# Side-chain replacements in an antibody Fv modelled against a GntR family regulator

The site on this GntR family transcriptional regulator from Streptomycetaceae poses a mixed chemical problem. Its strands display aromatic and aliphatic side chains, while the adjoining loops present prolines, glycines and charged groups. A binder has to cover nonpolar surface without stranding polar atoms away from water.

Target sequence: MIDPTSEVPRWRQAHAILVDRIRAGTYPPGSRVPSVVALSEELGISTPTAQKALRQLREDGLTYTVPGFGSYVADRSQA

Starting Fv: VH: QVQLVQSGAEVKKPGASVKVSCKASGYTFTDYAMNWVRQATGQGLEWMGWMLPNNGATGYAQKFQGRVTMTRNTSISTAYMELSSLRSEDTAVYYCARNGHIRGGYSPLLLDVWGQGTTVTVSS VL: QSVLTQPPSVSAAPGQKVTISCSGSSSNIGLMVVYWYQQLPGTAPKLLIYSNSYRASGIPDRFSGSKSGTSATLGITGLQTGDEADYYCGTLDISEGQYNVFGGGTKLTVL

The predicted pose of the binder on its target:
Amino acid sequence: MIDPTSEVPRWRQAHAILVDRIRAGTYPPGSRVPSVVALSEELGISTPTAQKALRQLREDGLTYTVPGFGSYVADRSQA
Amino acid sequence: QVQLVQSGAEVKKPGASVKVSCKASGYTFTDYAMNWVRQATGQGLEWMGWMLPNNGATGYAQKFQGRVTMTRNTSISTAYMELSSLRSEDTAVYYCARNGHIRGGYSPLLLDVWGQGTTVTVSS
Amino acid sequence: QSVLTQPPSVSAAPGQKVTISCSGSSSNIGLMVVYWYQQLPGTAPKLLIYSNSYRASGIPDRFSGSKSGTSATLGITGLQTGDEADYYCGTLDISEGQYNVFGGGTKLTVL
Repeated sequence: MIDPTSEVPRWRQAHAILVDRIRAGTYPPGSRVPSVVALSEELGISTPTAQKALRQLREDGLTYTVPGFGSYVADRSQA
Repeated sequence: QVQLVQSGAEVKKPGASVKVSCKASGYTFTDYAMNWVRQATGQGLEWMGWMLPNNGATGYAQKFQGRVTMTRNTSISTAYMELSSLRSEDTAVYYCARNGHIRGGYSPLLLDVWGQGTTVTVSS
Repeated sequence: QSVLTQPPSVSAAPGQKVTISCSGSSSNIGLMVVYWYQQLPGTAPKLLIYSNSYRASGIPDRFSGSKSGTSATLGITGLQTGDEADYYCGTLDISEGQYNVFGGGTKLTVL
């Protein structure tokens, strides 16, 4: 899953895993993505690393955050 | 059996406040967010906000910021909505509605159980 | 004024099919999943469709939902007189500080 010997930073590896899960339908549109803590525990990465991966999903427009609830997979329409 | 039972009808004068209660049963009250939605006679649904019973966190629609307060008493599984500085335009039926699945579930607008509604009439 | 636009009314005969549209924008339907609610006369709303196309528990398969672009559609086949109700779409909207929005509602009449 995460390869510590790779030249790719761990946060980018984590981000790529999450993108693949979204695209594969593991996290369907409108569903919740893992919290920072849950992702950190699952992938064996630090919480700052997990936070950066999750932040990148939001910056990509793949997720949106609902205060108090968590982050959810966007259902973007492509024109 | 999941059920939301709301307090009875209220008649208020302009400038007063109203507090509507919503008693939950048949599920773990602190595991699900509570929403409030109102509907003026012959009009559509208008979302007012949500409240998380486990910690009291809230999110209010912009229109109601500064006038609405949503609270709870977890020991009696009851949510409350208080609306202040009432005007005639606040005359409506007020519903509480539970979110489905606050952890790992779908969007906060997944309102799977609704109360029976509380009529609030604001008149001079 | 509803952020989500629905036709005020639709009608059809028993046994026929109708569709109810819900038009939004890139700040709501274009990013978010859509929900549908049925409100029978004198009752509270009831969840029909969640996440664009999934039926709530106990909802028959003649109710269907879909989304394309910034619009969503509720389909009802095999119309019955008991389907006369108001129907609302709902979603999240990230503009103007509102989190949840409903459409203006559509009154379905079965003639």

All structures and effects come from computed assessments of the interface, not from measurement. The prefixes H: and L: mark the binder's heavy and light chains, and unprefixed residues belong to the target. Numbering is sequential along each chain.

Initially, the heavy chain surrounds Phe69, while the light chain meets Tyr64 and the loop around Asp75. Each step modifies the template, meaning the best design so far.

## 1. H:N99D

H:N99D is computed to be strongly unfavorable. H:Asn99 rests against Phe69, whereas the variant cannot be placed reliably on the target. Aspartate is similar in size, so the likely cost is a charge beside the nonpolar ring.

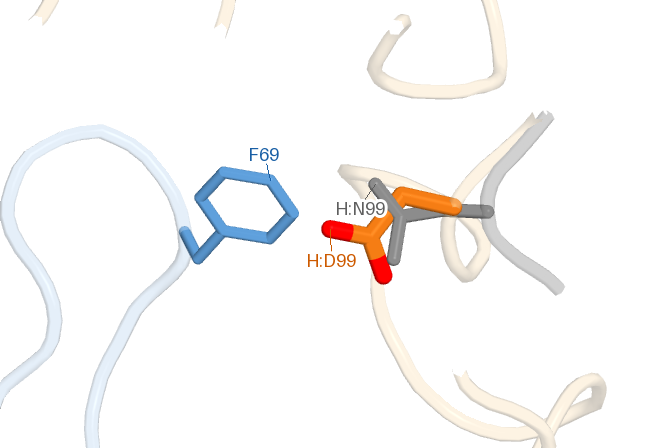
H:N99D overlaid on the template's pose near Phe69, with the old side chain gray, the new one orange and the target blue. These views use one predicted model apiece and draw its polar contacts as dashes; the description keeps to bonds found in a majority of the models.

## 2. L:L31P

L:L31P leaves predicted binding about the same and is not adopted. Proline keeps the backbone hydrogen bond to Asp75 but gives up leucine's packing against Arg76, suggesting that this side-chain contact is dispensable.

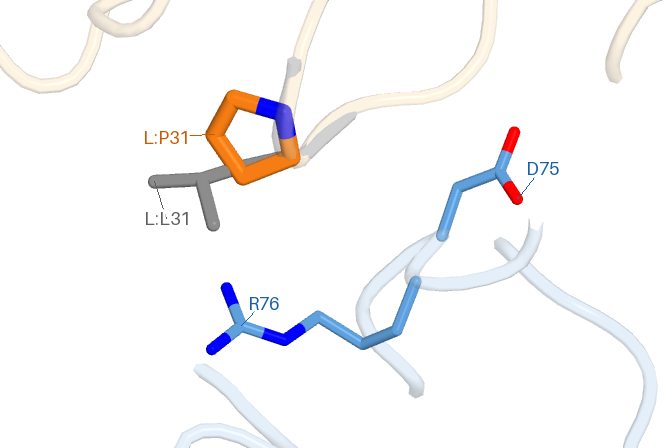
L:L31P beside Asp75 and Arg76.

## 3. H:S107G, L:I29R, L:L31E

Together, H:S107G, L:I29R and L:L31E are predicted to diminish binding sharply. No dependable complex emerges. In the template, H:Ser107 grazes Gly30 and Tyr72, and both light-chain residues adjoin Asp75. Glutamate might repel that aspartate, arginine might disturb CDR-L1, or glycine might loosen CDR-H3.

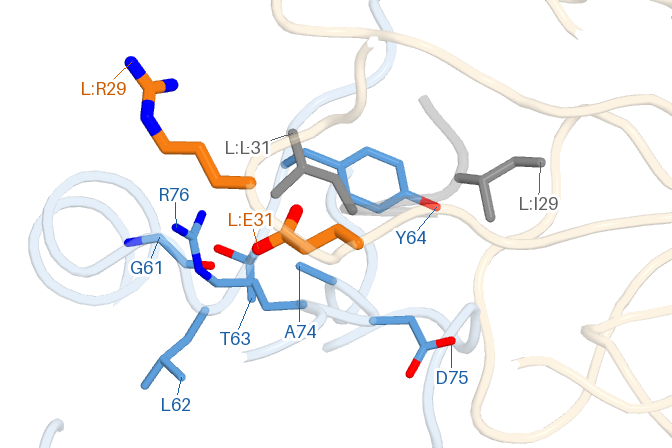
L:L31E and L:I29R overlaid on the template's pose, with Tyr64, Asp75 and Arg76.

## 4. H:W50Y, H:G105S, L:M32L

The combination of H:W50Y, H:G105S and L:M32L is computed to be unfavorable. H:Tyr50 still meets Phe69 but trades tryptophan's packing on Pro67 for a hydrogen bond to its backbone. H:Ser105 bonds to Arg32 backbone to backbone, and L:Leu32 stays on Tyr64. The added hydrogen bonds apparently fail to offset altered packing.

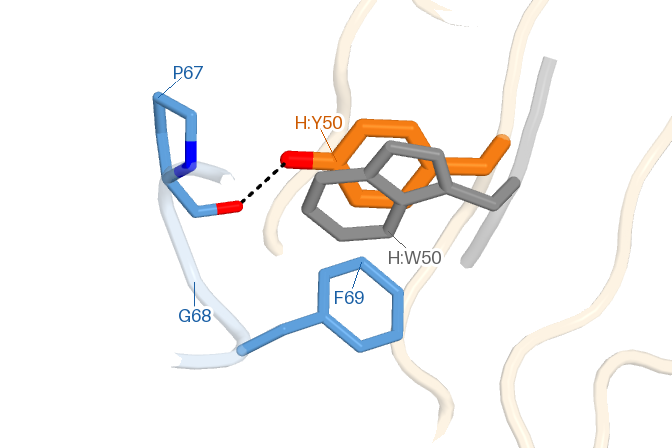
H:W50Y with Pro67, Gly68 and Phe69.

## 5. L:Q98M, L:N100R

L:Q98M and L:N100R are predicted to boost binding, and both enter the template. Neither original CDR-L3 residue contacts the target steadily. L:Met98 now lies across Tyr64, Val66 and Pro67, while L:Tyr99 leaves Pro67 and L:Arg100 only brushes Val66 and Phe69. Flexible, nonpolar methionine plausibly suits this patch, although its contribution is not isolated.

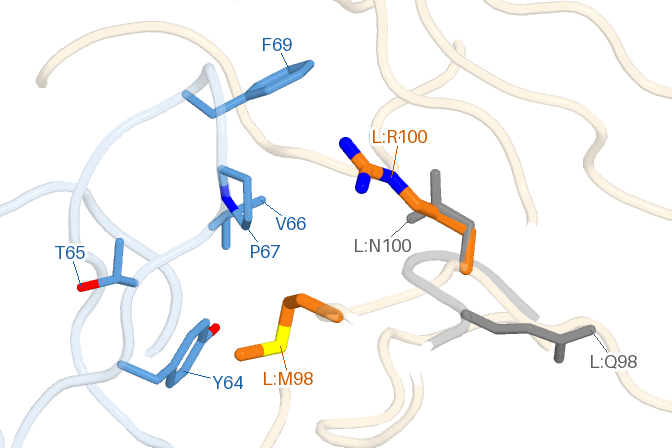
L:Q98M and L:N100R near Tyr64, Val66, Pro67 and Phe69, with the earlier binder overlaid on the new pose.

## 6. H:Y106R, H:P108L, L:L92I

The computed effect of H:Y106R, H:P108L and L:L92I is strongly unfavorable. The binder's placement becomes uncertain. In the template, H:Tyr106 contacts Phe69 and hydrogen-bonds through its backbone to Tyr72, H:Pro108 nestles among Val66, Phe69 and Tyr72, and L:Leu92 skims Tyr64 and Val66. Adding charge and removing proline's rigid ring may spoil the fit of CDR-H3.

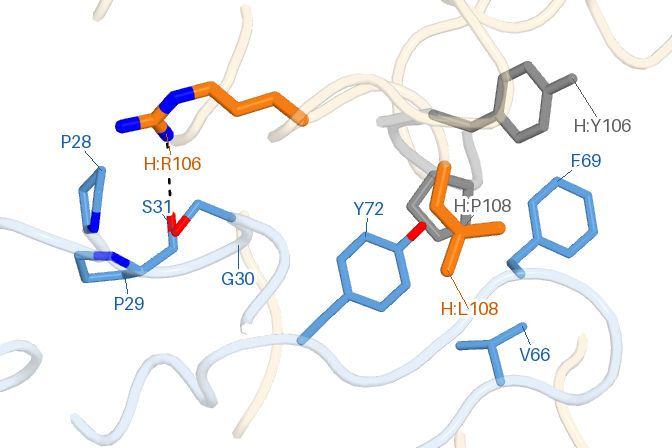
H:P108L and H:Y106R with target residues including Val66, Phe69 and Tyr72.

## 7. H:P108L, L:M32W, L:G97Q

H:P108L, L:M32W and L:G97Q are predicted to diminish binding greatly. The modelled complex is unreliable. Losing H:Pro108 is shared with step 6, which casts suspicion on it without proof. Tryptophan could also crowd Tyr64, where L:Met32 sits, while L:Gly97 has no steady contact to lose.

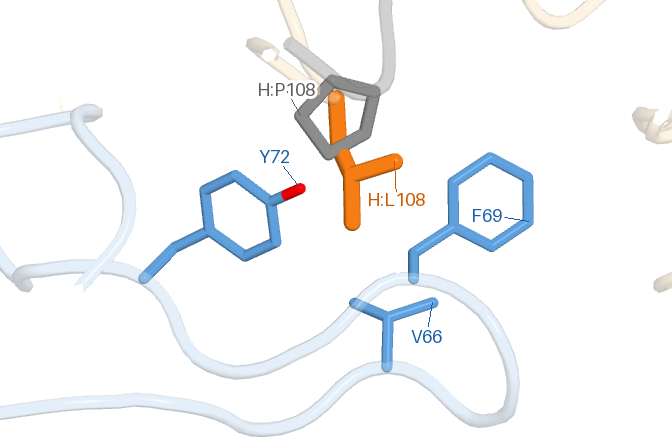
H:P108L with Val66, Phe69 and Tyr72.

## 8. H:A33L, H:W50Y, L:L31I

As a set, H:A33L, H:W50Y and L:L31I are computed to be highly unfavorable. No trustworthy arrangement is found. H:Ala33 and H:Trp50 both border Phe69, so enlarging one and shrinking the other may deform its pocket. Branched isoleucine might also strain the backbone that bonds to Asp75.

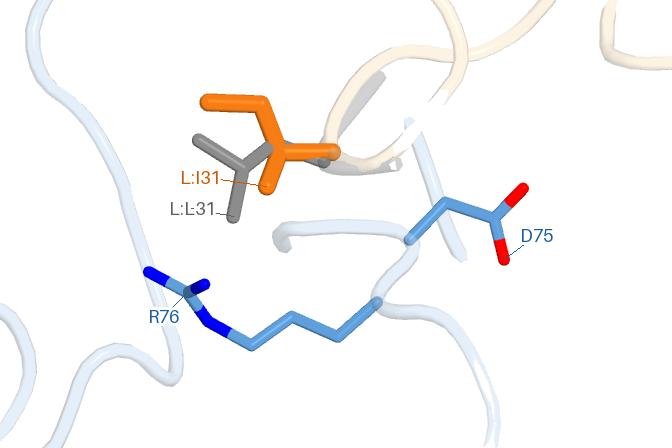
L:L31I with Asp75 and Arg76.

## 9. L:I29H

On its own, L:I29H is predicted to diminish binding severely. L:Ile29 hardly reaches Asp75, so contacts do not explain why the variant lacks a well-defined placement. This isoleucine may support CDR-L1 from within, a role for which polar histidine is poorly suited.

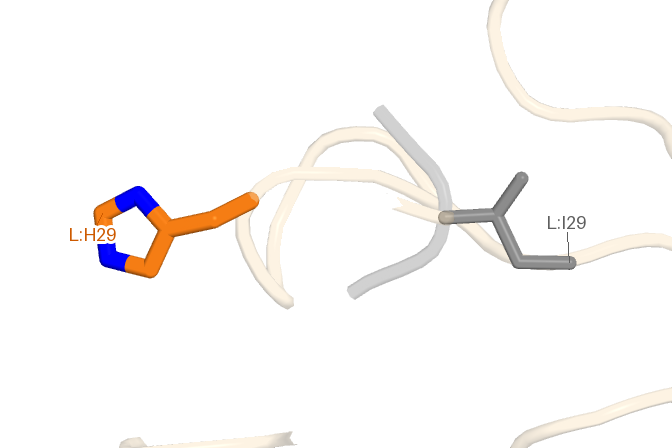
L:I29H overlaid on the template's pose, with no target residue near enough to draw.

## 10. H:G105S, H:Y106I

H:G105S with H:Y106I is computed to be neutral, and the template stands. Serine turns a marginal contact with Arg32 into a backbone hydrogen bond, while isoleucine loses tyrosine's Phe69 packing and Tyr72 bond. The changes may cancel.

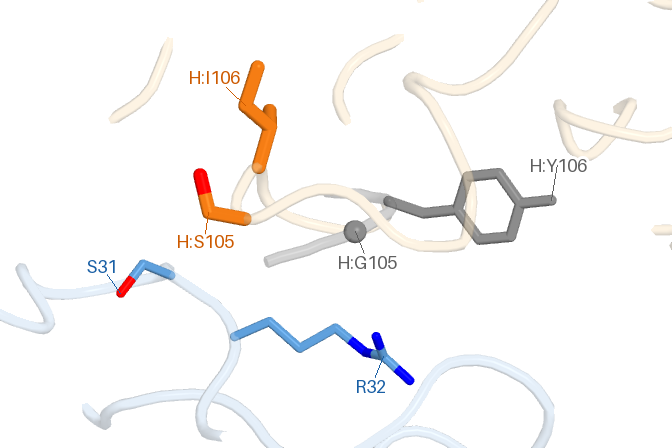
H:Y106I and H:G105S near Ser31 and Arg32, with the earlier binder overlaid on the new pose.

## 11. L:L31P, L:M32H, L:R100G

Combining L:L31P, L:M32H and L:R100G is computed to be unfavorable. Proline again releases Arg76, histidine stays on Tyr64, and glycine loses faint contacts with Val66 and Phe69. L:Lys67 also loses its hydrogen bond to the Asp75 backbone, although CDR-H3 gains contacts with Tyr27 and Gly30. Since proline was tolerated on the starting template, the other replacements are likelier causes.

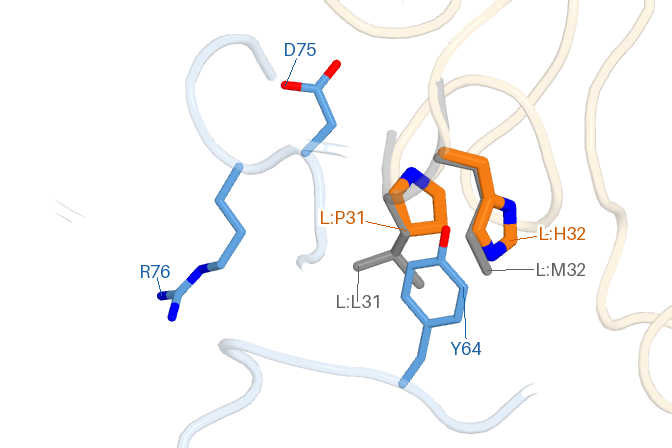
L:L31P and L:M32H with Tyr64, Asp75 and Arg76.

## 12. H:L109A

H:L109A is predicted to boost binding and is carried forward. Neither residue touches the target consistently, and H:Asn99 loses its Phe69 contact, so the contacts offer no explanation. A smaller side chain may let CDR-H3 settle more comfortably.

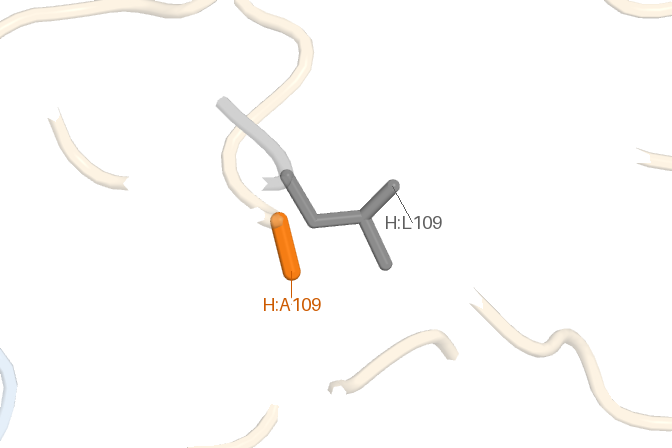
H:L109A, with no target residue near enough to draw.

## 13. H:R103K, H:G105S, H:Y106I

H:R103K, H:G105S and H:Y106I are computed to be favorable, and all join the template. Lysine preserves arginine's contact with Pro28, and serine gains packing against Arg32. Isoleucine now keeps both the Phe69 contact and the backbone bond to Tyr72, while L:Arg100 withdraws from Phe69. The contrast with step 10 could reflect the lysine, the intervening H:L109A, or both.

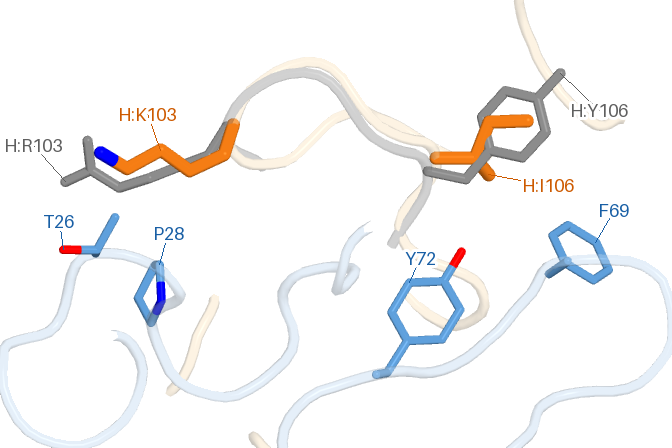
H:R103K and H:Y106I with Thr26, Pro28, Phe69 and Tyr72.

## 14. H:I102L, L:I29L, L:M32V

H:I102L, L:I29L and L:M32V are predicted to diminish binding substantially. H:Leu102 reaches Phe69 where isoleucine grazed Ser31, and the light-chain pair keep their contacts with Asp75 and Tyr64. Hydrogen bonds appear to Gly30, Arg32 and Gln78, but packing on Pro28, Arg32 and Gly68 is lost. Altered branching may shift the loops out of their close fit.

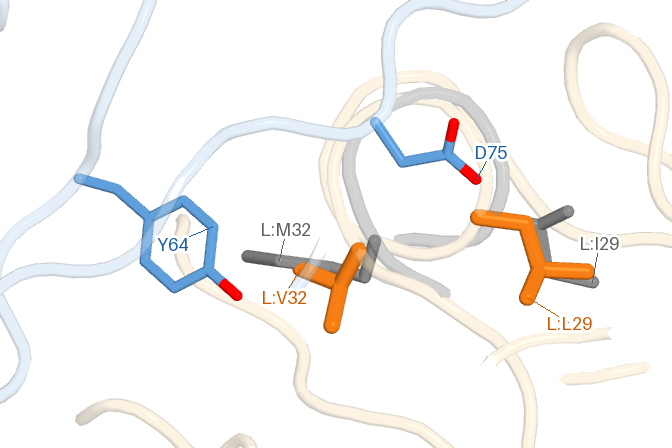
L:M32V and L:I29L with Tyr64 and Asp75.

## 15. H:L52I, L:L31Q

Predicted binding is essentially unchanged by H:L52I and L:L31Q, and neither is retained. H:Ile52 keeps Phe69 and adds Gly68. L:Gln31 preserves leucine's contacts and adds a hydrogen bond to Arg76, which may merely replace bonds to water.

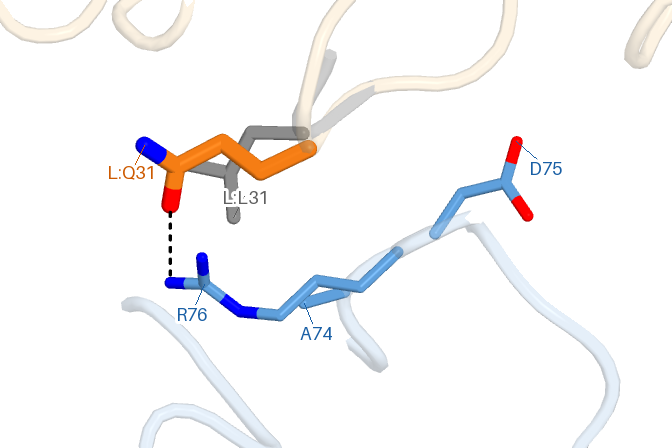
L:L31Q with Ala74, Asp75 and Arg76.

## 16. L:N52S, L:M98L

The pair L:N52S and L:M98L is computed to be unfavorable. In CDR-L2, serine loses asparagine's hydrogen bond to Asp75. Leucine keeps methionine's contacts with Val66 and Pro67 but misses Tyr64. Either side chain may simply be too short.

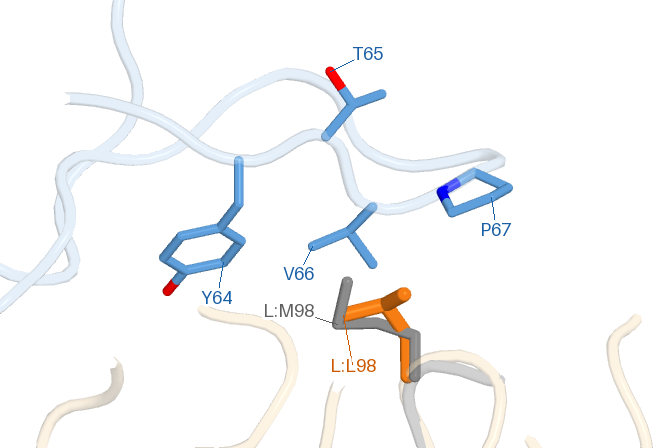
L:M98L with Tyr64, Thr65, Val66 and Pro67.

## 17. H:K103D, L:L31P, L:M32R

H:K103D, L:L31P and L:M32R are predicted to diminish binding. Aspartate, lacking lysine's long hydrocarbon stem, only skims Pro28. Proline releases Arg76, and arginine stays against Tyr64 but brings a charge. As in step 11, L:Lys67 loses its bond to the Asp75 backbone, hinting that changing these adjacent CDR-L1 residues together disturbs the local fit.

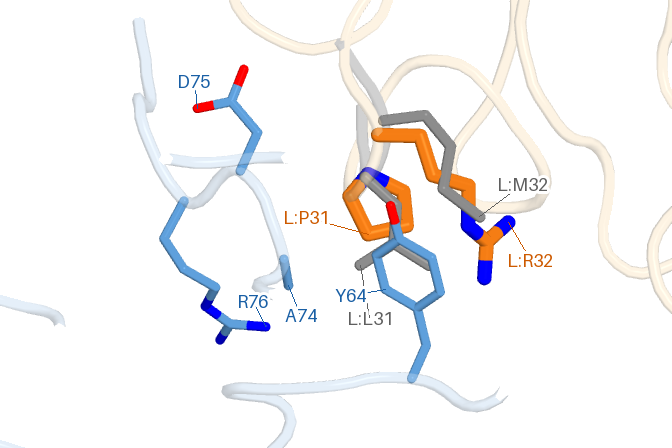
L:L31P and L:M32R with Tyr64, Ala74, Asp75 and Arg76.

## The resulting design and the site's preferences

The best design is the template from step 13, carrying H:R103K, H:G105S, H:Y106I, H:L109A, L:Q98M and L:N100R. Its interface is modelled with confidence and computed to be far more favorable than the starting one.

Final Fv: VH: QVQLVQSGAEVKKPGASVKVSCKASGYTFTDYAMNWVRQATGQGLEWMGWMLPNNGATGYAQKFQGRVTMTRNTSISTAYMELSSLRSEDTAVYYCARNGHIKGSISPALLDVWGQGTTVTVSS VL: QSVLTQPPSVSAAPGQKVTISCSGSSSNIGLMVVYWYQQLPGTAPKLLIYSNSYRASGIPDRFSGSKSGTSATLGITGLQTGDEADYYCGTLDISEGMYRVFGGGTKLTVL

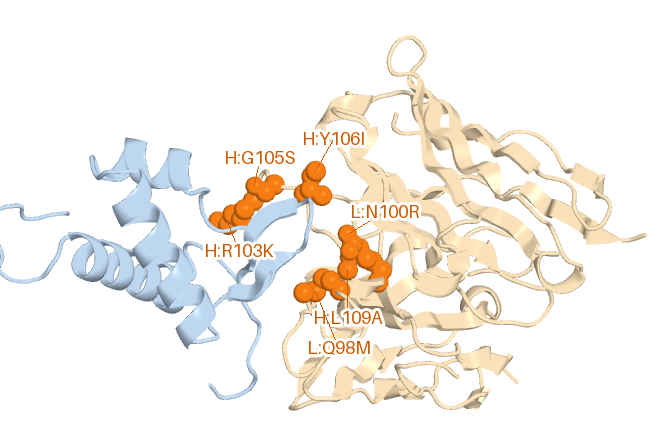
The final complex, with the target pale blue, the binder pale orange and side chains that differ from the start as orange spheres.

The predictions favor a close, nonpolar enclosure of Phe69, built from small H:Ala33, aromatic H:Trp50, aliphatic H:Leu52 and H:Ile106, and rigid H:Pro108. Around Tyr64, they favor flexible, unbranched L:Met32 and L:Met98, the latter extending over Val66 and Pro67. Asp75 takes polar partners: L:Asn52, a salt bridge from framework L:Lys67, and the backbone of L:Leu31, whose side chain tolerates some variety. In CDR-H3, the preferred design has a long side chain against Pro28 and a small one at H:Ala109.

The predictions argue against an acid in place of H:Asn99 and against disturbing L:Ile29. Less directly, since the evidence comes from combined replacements, they disfavor enlarging H:Ala33, shortening L:Asn52, or exchanging H:Trp50, H:Pro108 or either interface methionine. Extra hydrogen bonds bring no computed gain where they come at the expense of packing.